Interviewer: The target is the anti-sigma regulatory factor (Ser/Thr protein kinase) from Streptomyces misionensis.

Target sequence: MESAAVIAPVLREIPMDLPADPSAARLARIQARTVLTRLGWPGDQHLAIDILHALVDNAIEHGLTQEADGQCITACLSVTEAHELLIDVRDPAPSFPQFEEAKAGQLGRGLWDVVRQGAELTWFVTPNFTGKTVRAIVRAERERVGL

Starting minibinder: HPLTPEEKAAVEALYLRAIRLFRRAYEQLQRAIRAARGETGDSPADIPEFFRRFDRYLRQGRALAERIARLLERSSLRNLRYNIERLLRLAAEQ

Predicted structure:
Amino acid sequence: MESAAVIAPVLREIPMDLPADPSAARLARIQARTVLTRLGWPGDQHLAIDILHALVDNAIEHGLTQEADGQCITACLSVTEAHELLIDVRDPAPSFPQFEEAKAGQLGRGLWDVVRQGAELTWFVTPNFTGKTVRAIVRAERERVGL
Amino acid sequence: HPLTPEEKAAVEALYLRAIRLFRRAYEQLQRAIRAARGETGDSPADIPEFFRRFDRYLRQGRALAERIARLLERSSLRNLRYNIERLLRLAAEQ
């Protein structure tokens, strides 16, 4: 069973457009508390914001292309019928060849920290083939070890 | 079965080629749709050529994705396998 392929239906989603520059993570963090409140997320908001920050930093550091003038990064926070929070960051790079290495901490600790905090992490190509989404899944009913 | 570094690099190169082919197919399909709607300067007389290009790119991309799927059978690269299956699903929906 591929866990990345099975997500309950999304109830609500709220997108955030972000600049394709180093300010993106700070801007995402500023918006995220209001977005999480509007979604009614009952879990730890600080955890969700820290995960969002890590995913946005990843997109800025690794997800921009050399040919992408006018690039943008899109974040989206969603809640599902199974009380899952989906933290999505879309960037214009259509693959993630070092994904497993990044999760293991070999490319810095951003995505390693996401996995250690208990989030499930995956990526998938966008429907128009121009980029990818990196997704963290935070499940409200999952045990959060030492959090 | 883990892939060697050389095998992993080869699979990634094939994946990027497949992505480019599917992107080109998608662009031709969108071009045909917009021409049919009168939303661009393209002549409706060119729509059959846009569909022929779409079909060609889609076939090439699918063949490449199927090669990658065979190379990744039983591999530990779960997320890449998922994305290859996703490319094939998206292609089938065209």
């Amino acid at each position: 069973m591929e866990s990345a392929a099975v997500i309950a239906p999304v109830l609500r989603e709220i997108p955030m457009d972000l600049p394709a520059d180093p300010s993106a993570a700070r801007l995402a963090r500023i918006q995220a508390r209001t977005v999480l409140t509007r979604l009614g997320w009952p879990g730890d908001q600080h955890l969700a914001i820290d995960i969002l920050h890590a995913l946005v930093d990843n997109a800025i550091e690794h997800g921009l292309t050399q040919e992408a003038d006018g690039q943008c990064i899109t974040a989206c926070l969603s809640v599902t019928e199974a009380h899952e929070l989906l933290i999505d960051v879309r960037d214009p790079a259509p693959s993630f060849p070092q994904f497993e290495e990044a999760k293991a901490g070999q490319l810095g600790r951003g995505l390693w920290d996401v996995v250690r905090q208990g989030a499930e992490l995956t990526w998938f190509v966008t429907p128009n083939f121009t980029g990818k989404t990196v997704r963290a899944i935070v499940r409200a009913e999952r045990e959060r070890v030492g959090l | 079965h883990p892939l060697t570094p050389e095998e992993k690099a080869a699979v990634e190169a094939l994946y990027l080629r497949a992505i480019r082919l599917f992107r080109r197919a998608y662009e031709q399909l969108q071009r045909a749709i917009r021409a049919a709607r009168g939303e661009t300067g393209d002549s409706p007389a060119d729509i059959p050529e846009f569909f022929r290009r779409f079909d060609r790119y889609l076939r090439q991309g699918r063949a490449l994705a199927e090669r990658i799927a065979r190379l990744l059978e039983r591999s530990s690269l779960r997320n890449l396998r998922y994305n290859i299956e996703r490319l094939l699903r998206l292609a089938a929906e065209q």

Designer: All structures and changes in binding here are computed, not measured.

Interviewer: What does Lys8His+Tyr82Trp+Asn83Phe do to the binder?

Designer: Lys8 forms a salt bridge with target Glu101, and Tyr82 rests on target Phe124. Asn83 lies against the same strand, hydrogen-bonding to the backbone of target Trp123 and Val125. Predicted affinity falls sharply, so the starting design remains the incumbent. No reliable pose emerges. Phenylalanine cannot make asparagine's hydrogen bonds, a plausible cause, though this round cannot separate the mutations.

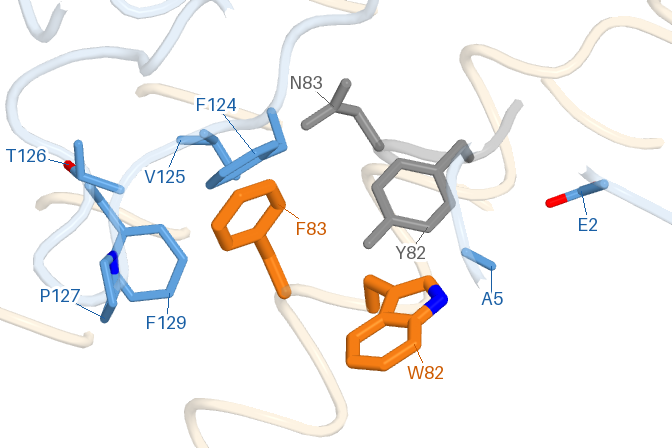
Asn83Phe and Tyr82Trp are overlaid on the earlier pose, with old side chains gray, new ones orange, and target residues including Phe124 and Val125 blue. Dashes in these pictures mark polar contacts in a single prediction; the text follows the consensus of the predictions, so the two can differ.

Interviewer: What about Glu12Ile, in the first helix?

Designer: Glu12 hydrogen-bonds to target Ser95 and touches target Pro97. The mutation is predicted to be harmless but no improvement, and the incumbent stays. Isoleucine keeps only the proline contact, suggesting that the hydrogen bond is dispensable.

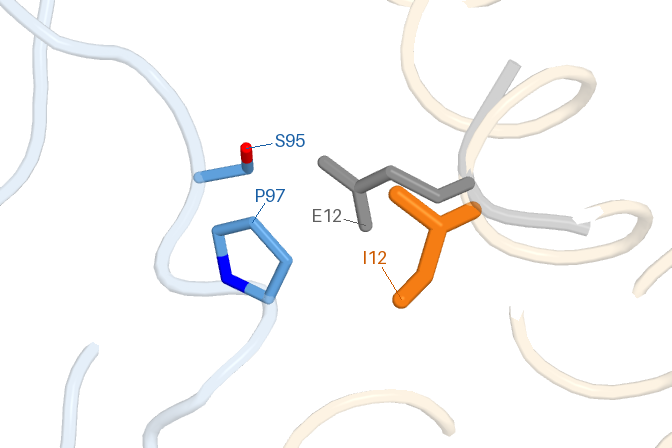
Glu12Ile is shown with target Ser95 and Pro97.

Interviewer: And Tyr15Phe, a turn further along?

Designer: Tyr15 sits against target Ser95 and Trp123 and hydrogen-bonds to the backbone of target Pro94. Predicted affinity rises, making this the incumbent. Phenylalanine keeps the ring contacts without the hydrogen bond, while binder Leu87 and Leu90 gain contacts with target Val125 and Pro127, respectively. Perhaps the hydroxyl's bond does not repay the cost of taking it out of water.

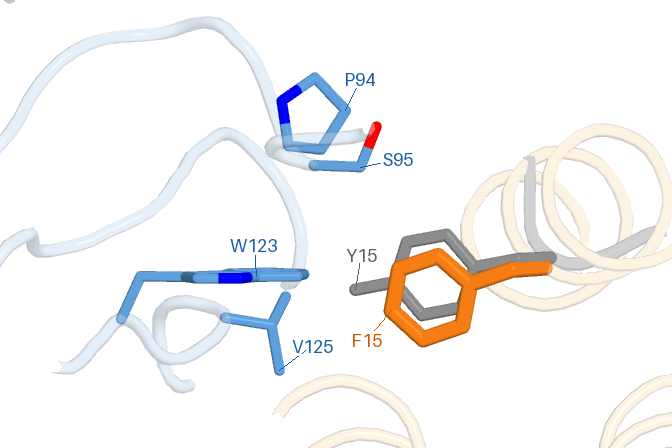
Tyr15Phe appears among target Pro94, Ser95, Trp123 and Val125.

Interviewer: How does Arg86Asn fare, in the third helix?

Designer: Arg86 lies along target Phe124 and Val125, hydrogen-bonding to the latter's backbone. The variant is expected to be a weaker binder and is dropped. Asparagine only grazes those residues, probably because it is too short, and binder Tyr82 loses its contact with target Phe124.

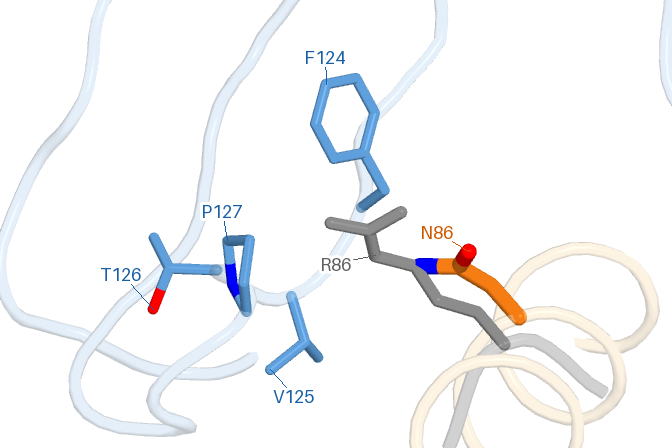
Arg86Asn is shown beside target Phe124 through Pro127.

Interviewer: What happens with Leu16Arg+Phe22Trp+Arg86Val?

Designer: Leu16 just brushes target Pro94 and Ser95, Phe22 leans on target Phe129, and Arg86 holds the target strand as before. Predicted affinity is much lower, and the incumbent stands. The variant cannot be placed with confidence. Losing arginine's reach fits the previous round, but either other mutation could contribute.

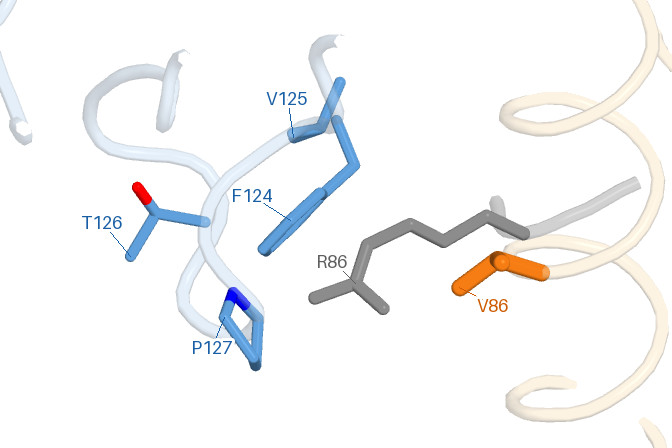
Arg86Val is shown with target Phe124, Val125, Thr126 and Pro127.

Interviewer: And Ala9Glu+Phe22Leu+Arg78Leu?

Designer: Ala9 has no lasting contact with the target, Phe22 touches target Phe129, and Arg78 makes a salt bridge with target Glu2. The combination is predicted to be helpful, and all three carry forward. Glu9 stays off the interface, Leu22 still meets Phe129, and Leu78 skims target Met1 and Glu2. These contacts do not explain the gain, and no single mutation can take the credit.

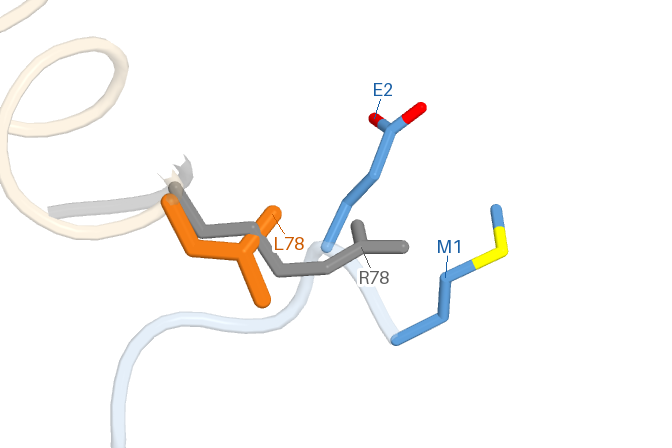
Arg78Leu appears near target Met1 and Glu2.

Interviewer: What does Gln94His do, at the binder's tail?

Designer: Gln94 makes glancing contact with target Phe129. Predicted affinity falls, so glutamine stays. Histidine finds no steady partner, but so small a difference in contact leaves the cause unclear.

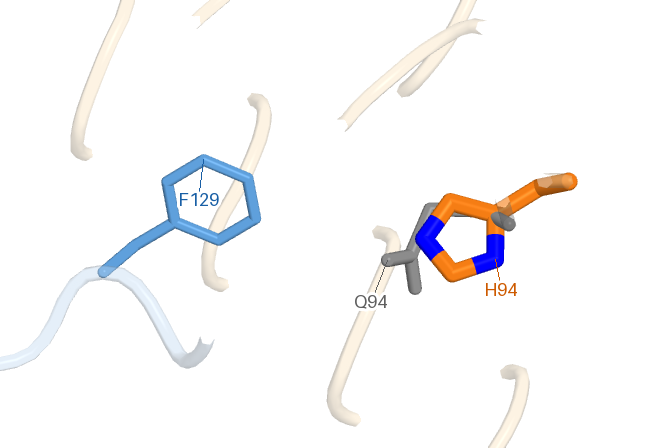
Gln94His is shown with target Phe129.

Interviewer: How about Glu12Tyr+Leu22Ile+Tyr82Glu?

Designer: Glu12 touches target Pro97, Leu22 meets target Phe129, and Tyr82 covers target Ala4 and Phe124. This is expected to be a far weaker binder and is discarded. Tyr12 actually gains contacts, spreading over target Ser95, Phe96, Pro97 and Trp123 and hydrogen-bonding to the Phe96 backbone. Ile22 keeps Phe129, but Glu82 hardly reaches the target. Trading an aromatic ring for a charge beside nonpolar residues may outweigh the new contacts, although that mutation is not isolated.

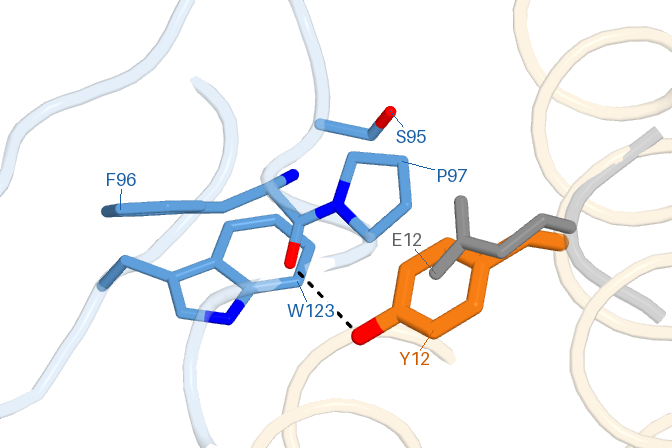
Glu12Tyr appears with target Ser95, Phe96, Pro97 and Trp123.

Interviewer: What about Asn79Asp, in the third helix?

Designer: Asn79 nestles against target Phe99 and Trp123 and hydrogen-bonds to target Thr122. Predicted affinity is about level, and the incumbent remains. Aspartate preserves those contacts, which may be why its charge is tolerated near the likewise negative target Glu100.

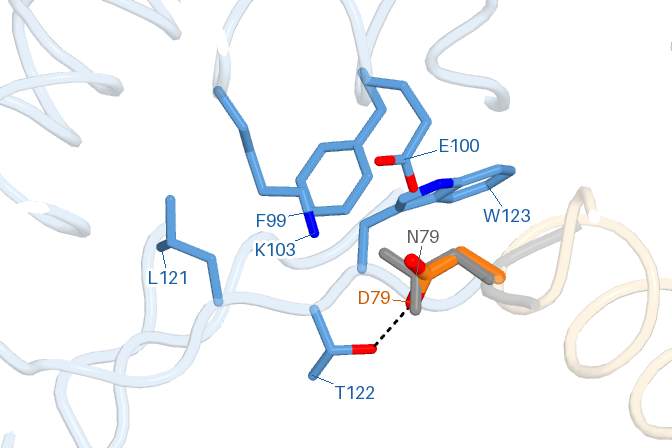
Asn79Asp is shown with target residues including Phe99, Glu100, Thr122 and Trp123.

Interviewer: And Lys8Tyr?

Designer: Lys8, early in the first helix, pairs with target Glu101. Replacing it is predicted to be harmful, so lysine is retained. Tyrosine hydrogen-bonds to the backbone of target Pro97 instead, apparently a poor exchange for a salt bridge.

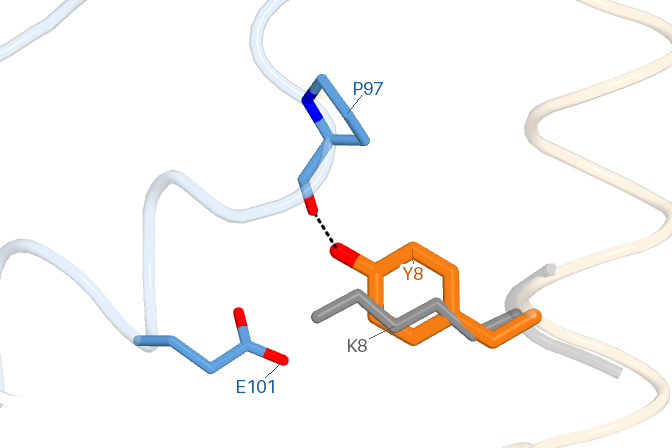
Lys8Tyr appears with target Pro97 and Glu101.

Interviewer: What comes of Asn83Leu?

Designer: Asn83 contacts target Trp123 and Phe124 and bonds to the backbone of target Trp123 and Val125. Predicted affinity falls steeply, and the incumbent is unchanged. There is no trustworthy pose to inspect. Leucine is similar in size but lacks the amide, which can both donate and accept hydrogen bonds along a strand's edge. That points to the backbone bonds, and fits the earlier round containing Asn83Phe.

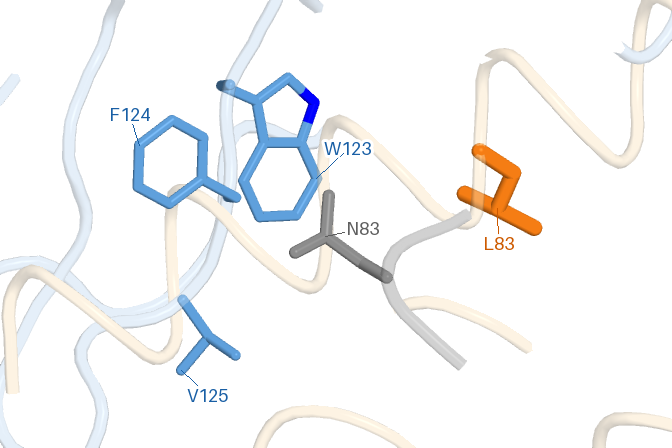
Asn83Leu is overlaid on the earlier pose beside target Trp123, Phe124 and Val125.

Interviewer: How does Ile19Val do?

Designer: Ile19, in the first helix, rests against target Pro94 and Phe129. Predicted affinity is higher with valine, and this becomes the incumbent. Valine keeps those contacts, and binder Leu16 now settles onto Pro94. The smaller side chain may let the helix sit more snugly.

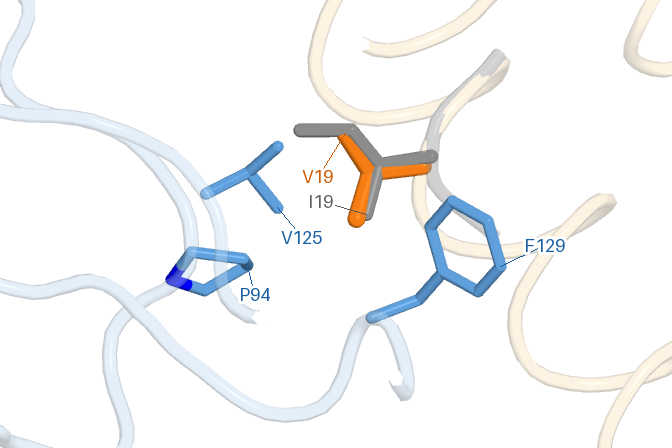
Ile19Val is shown among target Pro94, Val125 and Phe129.

Interviewer: What does Asn79Asp do on this incumbent?

Designer: Asn79 still engages target Phe99, Thr122 and Trp123, and now has a backbone hydrogen bond to target Ser3. Predicted affinity again hardly moves, so asparagine stays. Aspartate loses the Ser3 bond and sits near target Glu100, but keeping the other contacts seems to suffice.

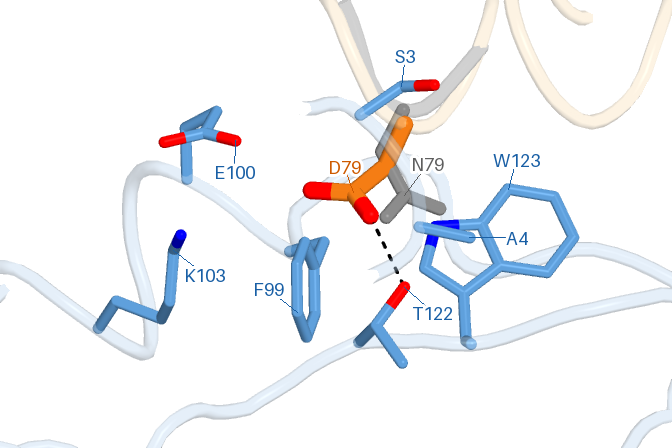
Asn79Asp appears with target residues including Ser3, Phe99, Glu100, Thr122 and Trp123.

Interviewer: And Glu12Leu?

Designer: Glu12 now touches only target Pro97. The mutation is predicted to be harmless, without a gain, and is not kept. Leucine makes the same contact, as isoleucine does, so the negative charge appears unnecessary.

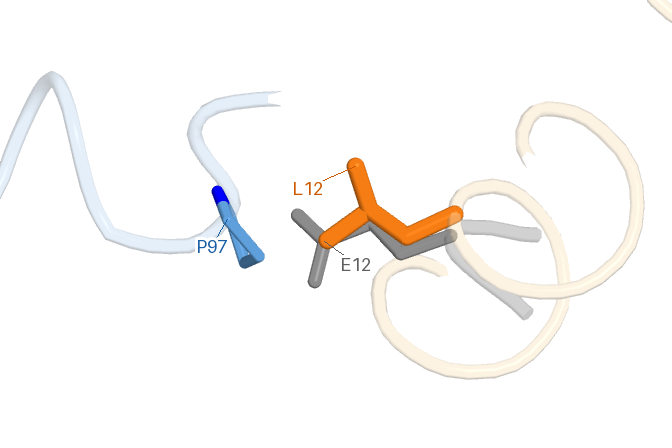
Glu12Leu is shown beside target Pro97.

Interviewer: What about Ala13Arg?

Designer: Ala13, in the first helix, has no stable partner on the target. Predicted affinity is essentially unchanged, and the incumbent holds. Arginine finds no partner either, presumably because the position lies outside the interface.

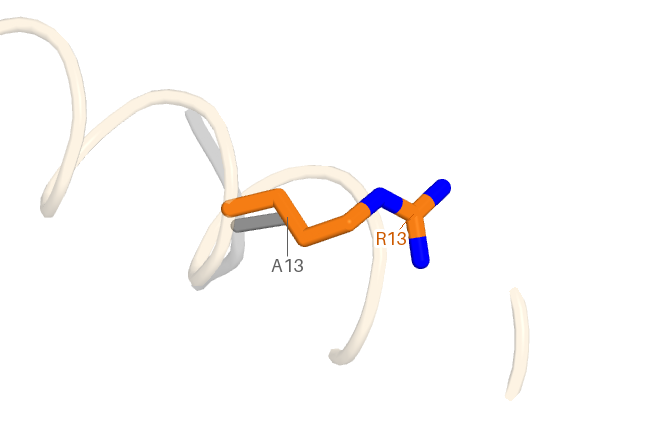
Ala13Arg is shown with no target residue close enough to draw.

Interviewer: Which design comes out best overall?

Designer: The one carrying Ala9Glu+Tyr15Phe+Ile19Val+Phe22Leu+Arg78Leu. It has a confidently modelled interface and is expected to be a much stronger binder than the start.

Final sequence: HPLTPEEKEAVEALFLRAVRLLRRAYEQLQRAIRAARGETGDSPADIPEFFRRFDRYLRQGRALAERIARLLERSSLLNLRYNIERLLRLAAEQ

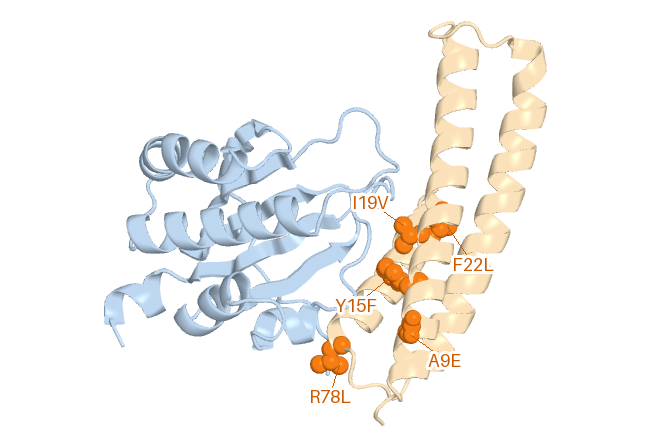
The final complex shows the target in pale blue and the binder in pale orange, with side chains that differ from the start as orange spheres.

Interviewer: So what does this target want from a binder?

Designer: The predictions favor hydrogen bonds to the target's strand around Trp123 and Val125, supplied by the amide of binder Asn83 and the long side chain of binder Arg86. Nearby, binder position 79 accepts asparagine or aspartate against target Thr122, and binder Lys8 provides a positive partner for target Glu101.

Around these polar anchors, they favor nonpolar packing: binder Phe15 against target Trp123, a compact Val19 against target Pro94, and binder leucines 22, 87 and 90 around target Phe129, though the leucines' individual contributions are untested. Binder position 12 tolerates aliphatic side chains, and 13 tolerates arginine.

They disfavor a hydrophobic residue at binder position 83, a short one at 86, tyrosine at 8, histidine at 94 and, less certainly, an acid in place of Tyr82.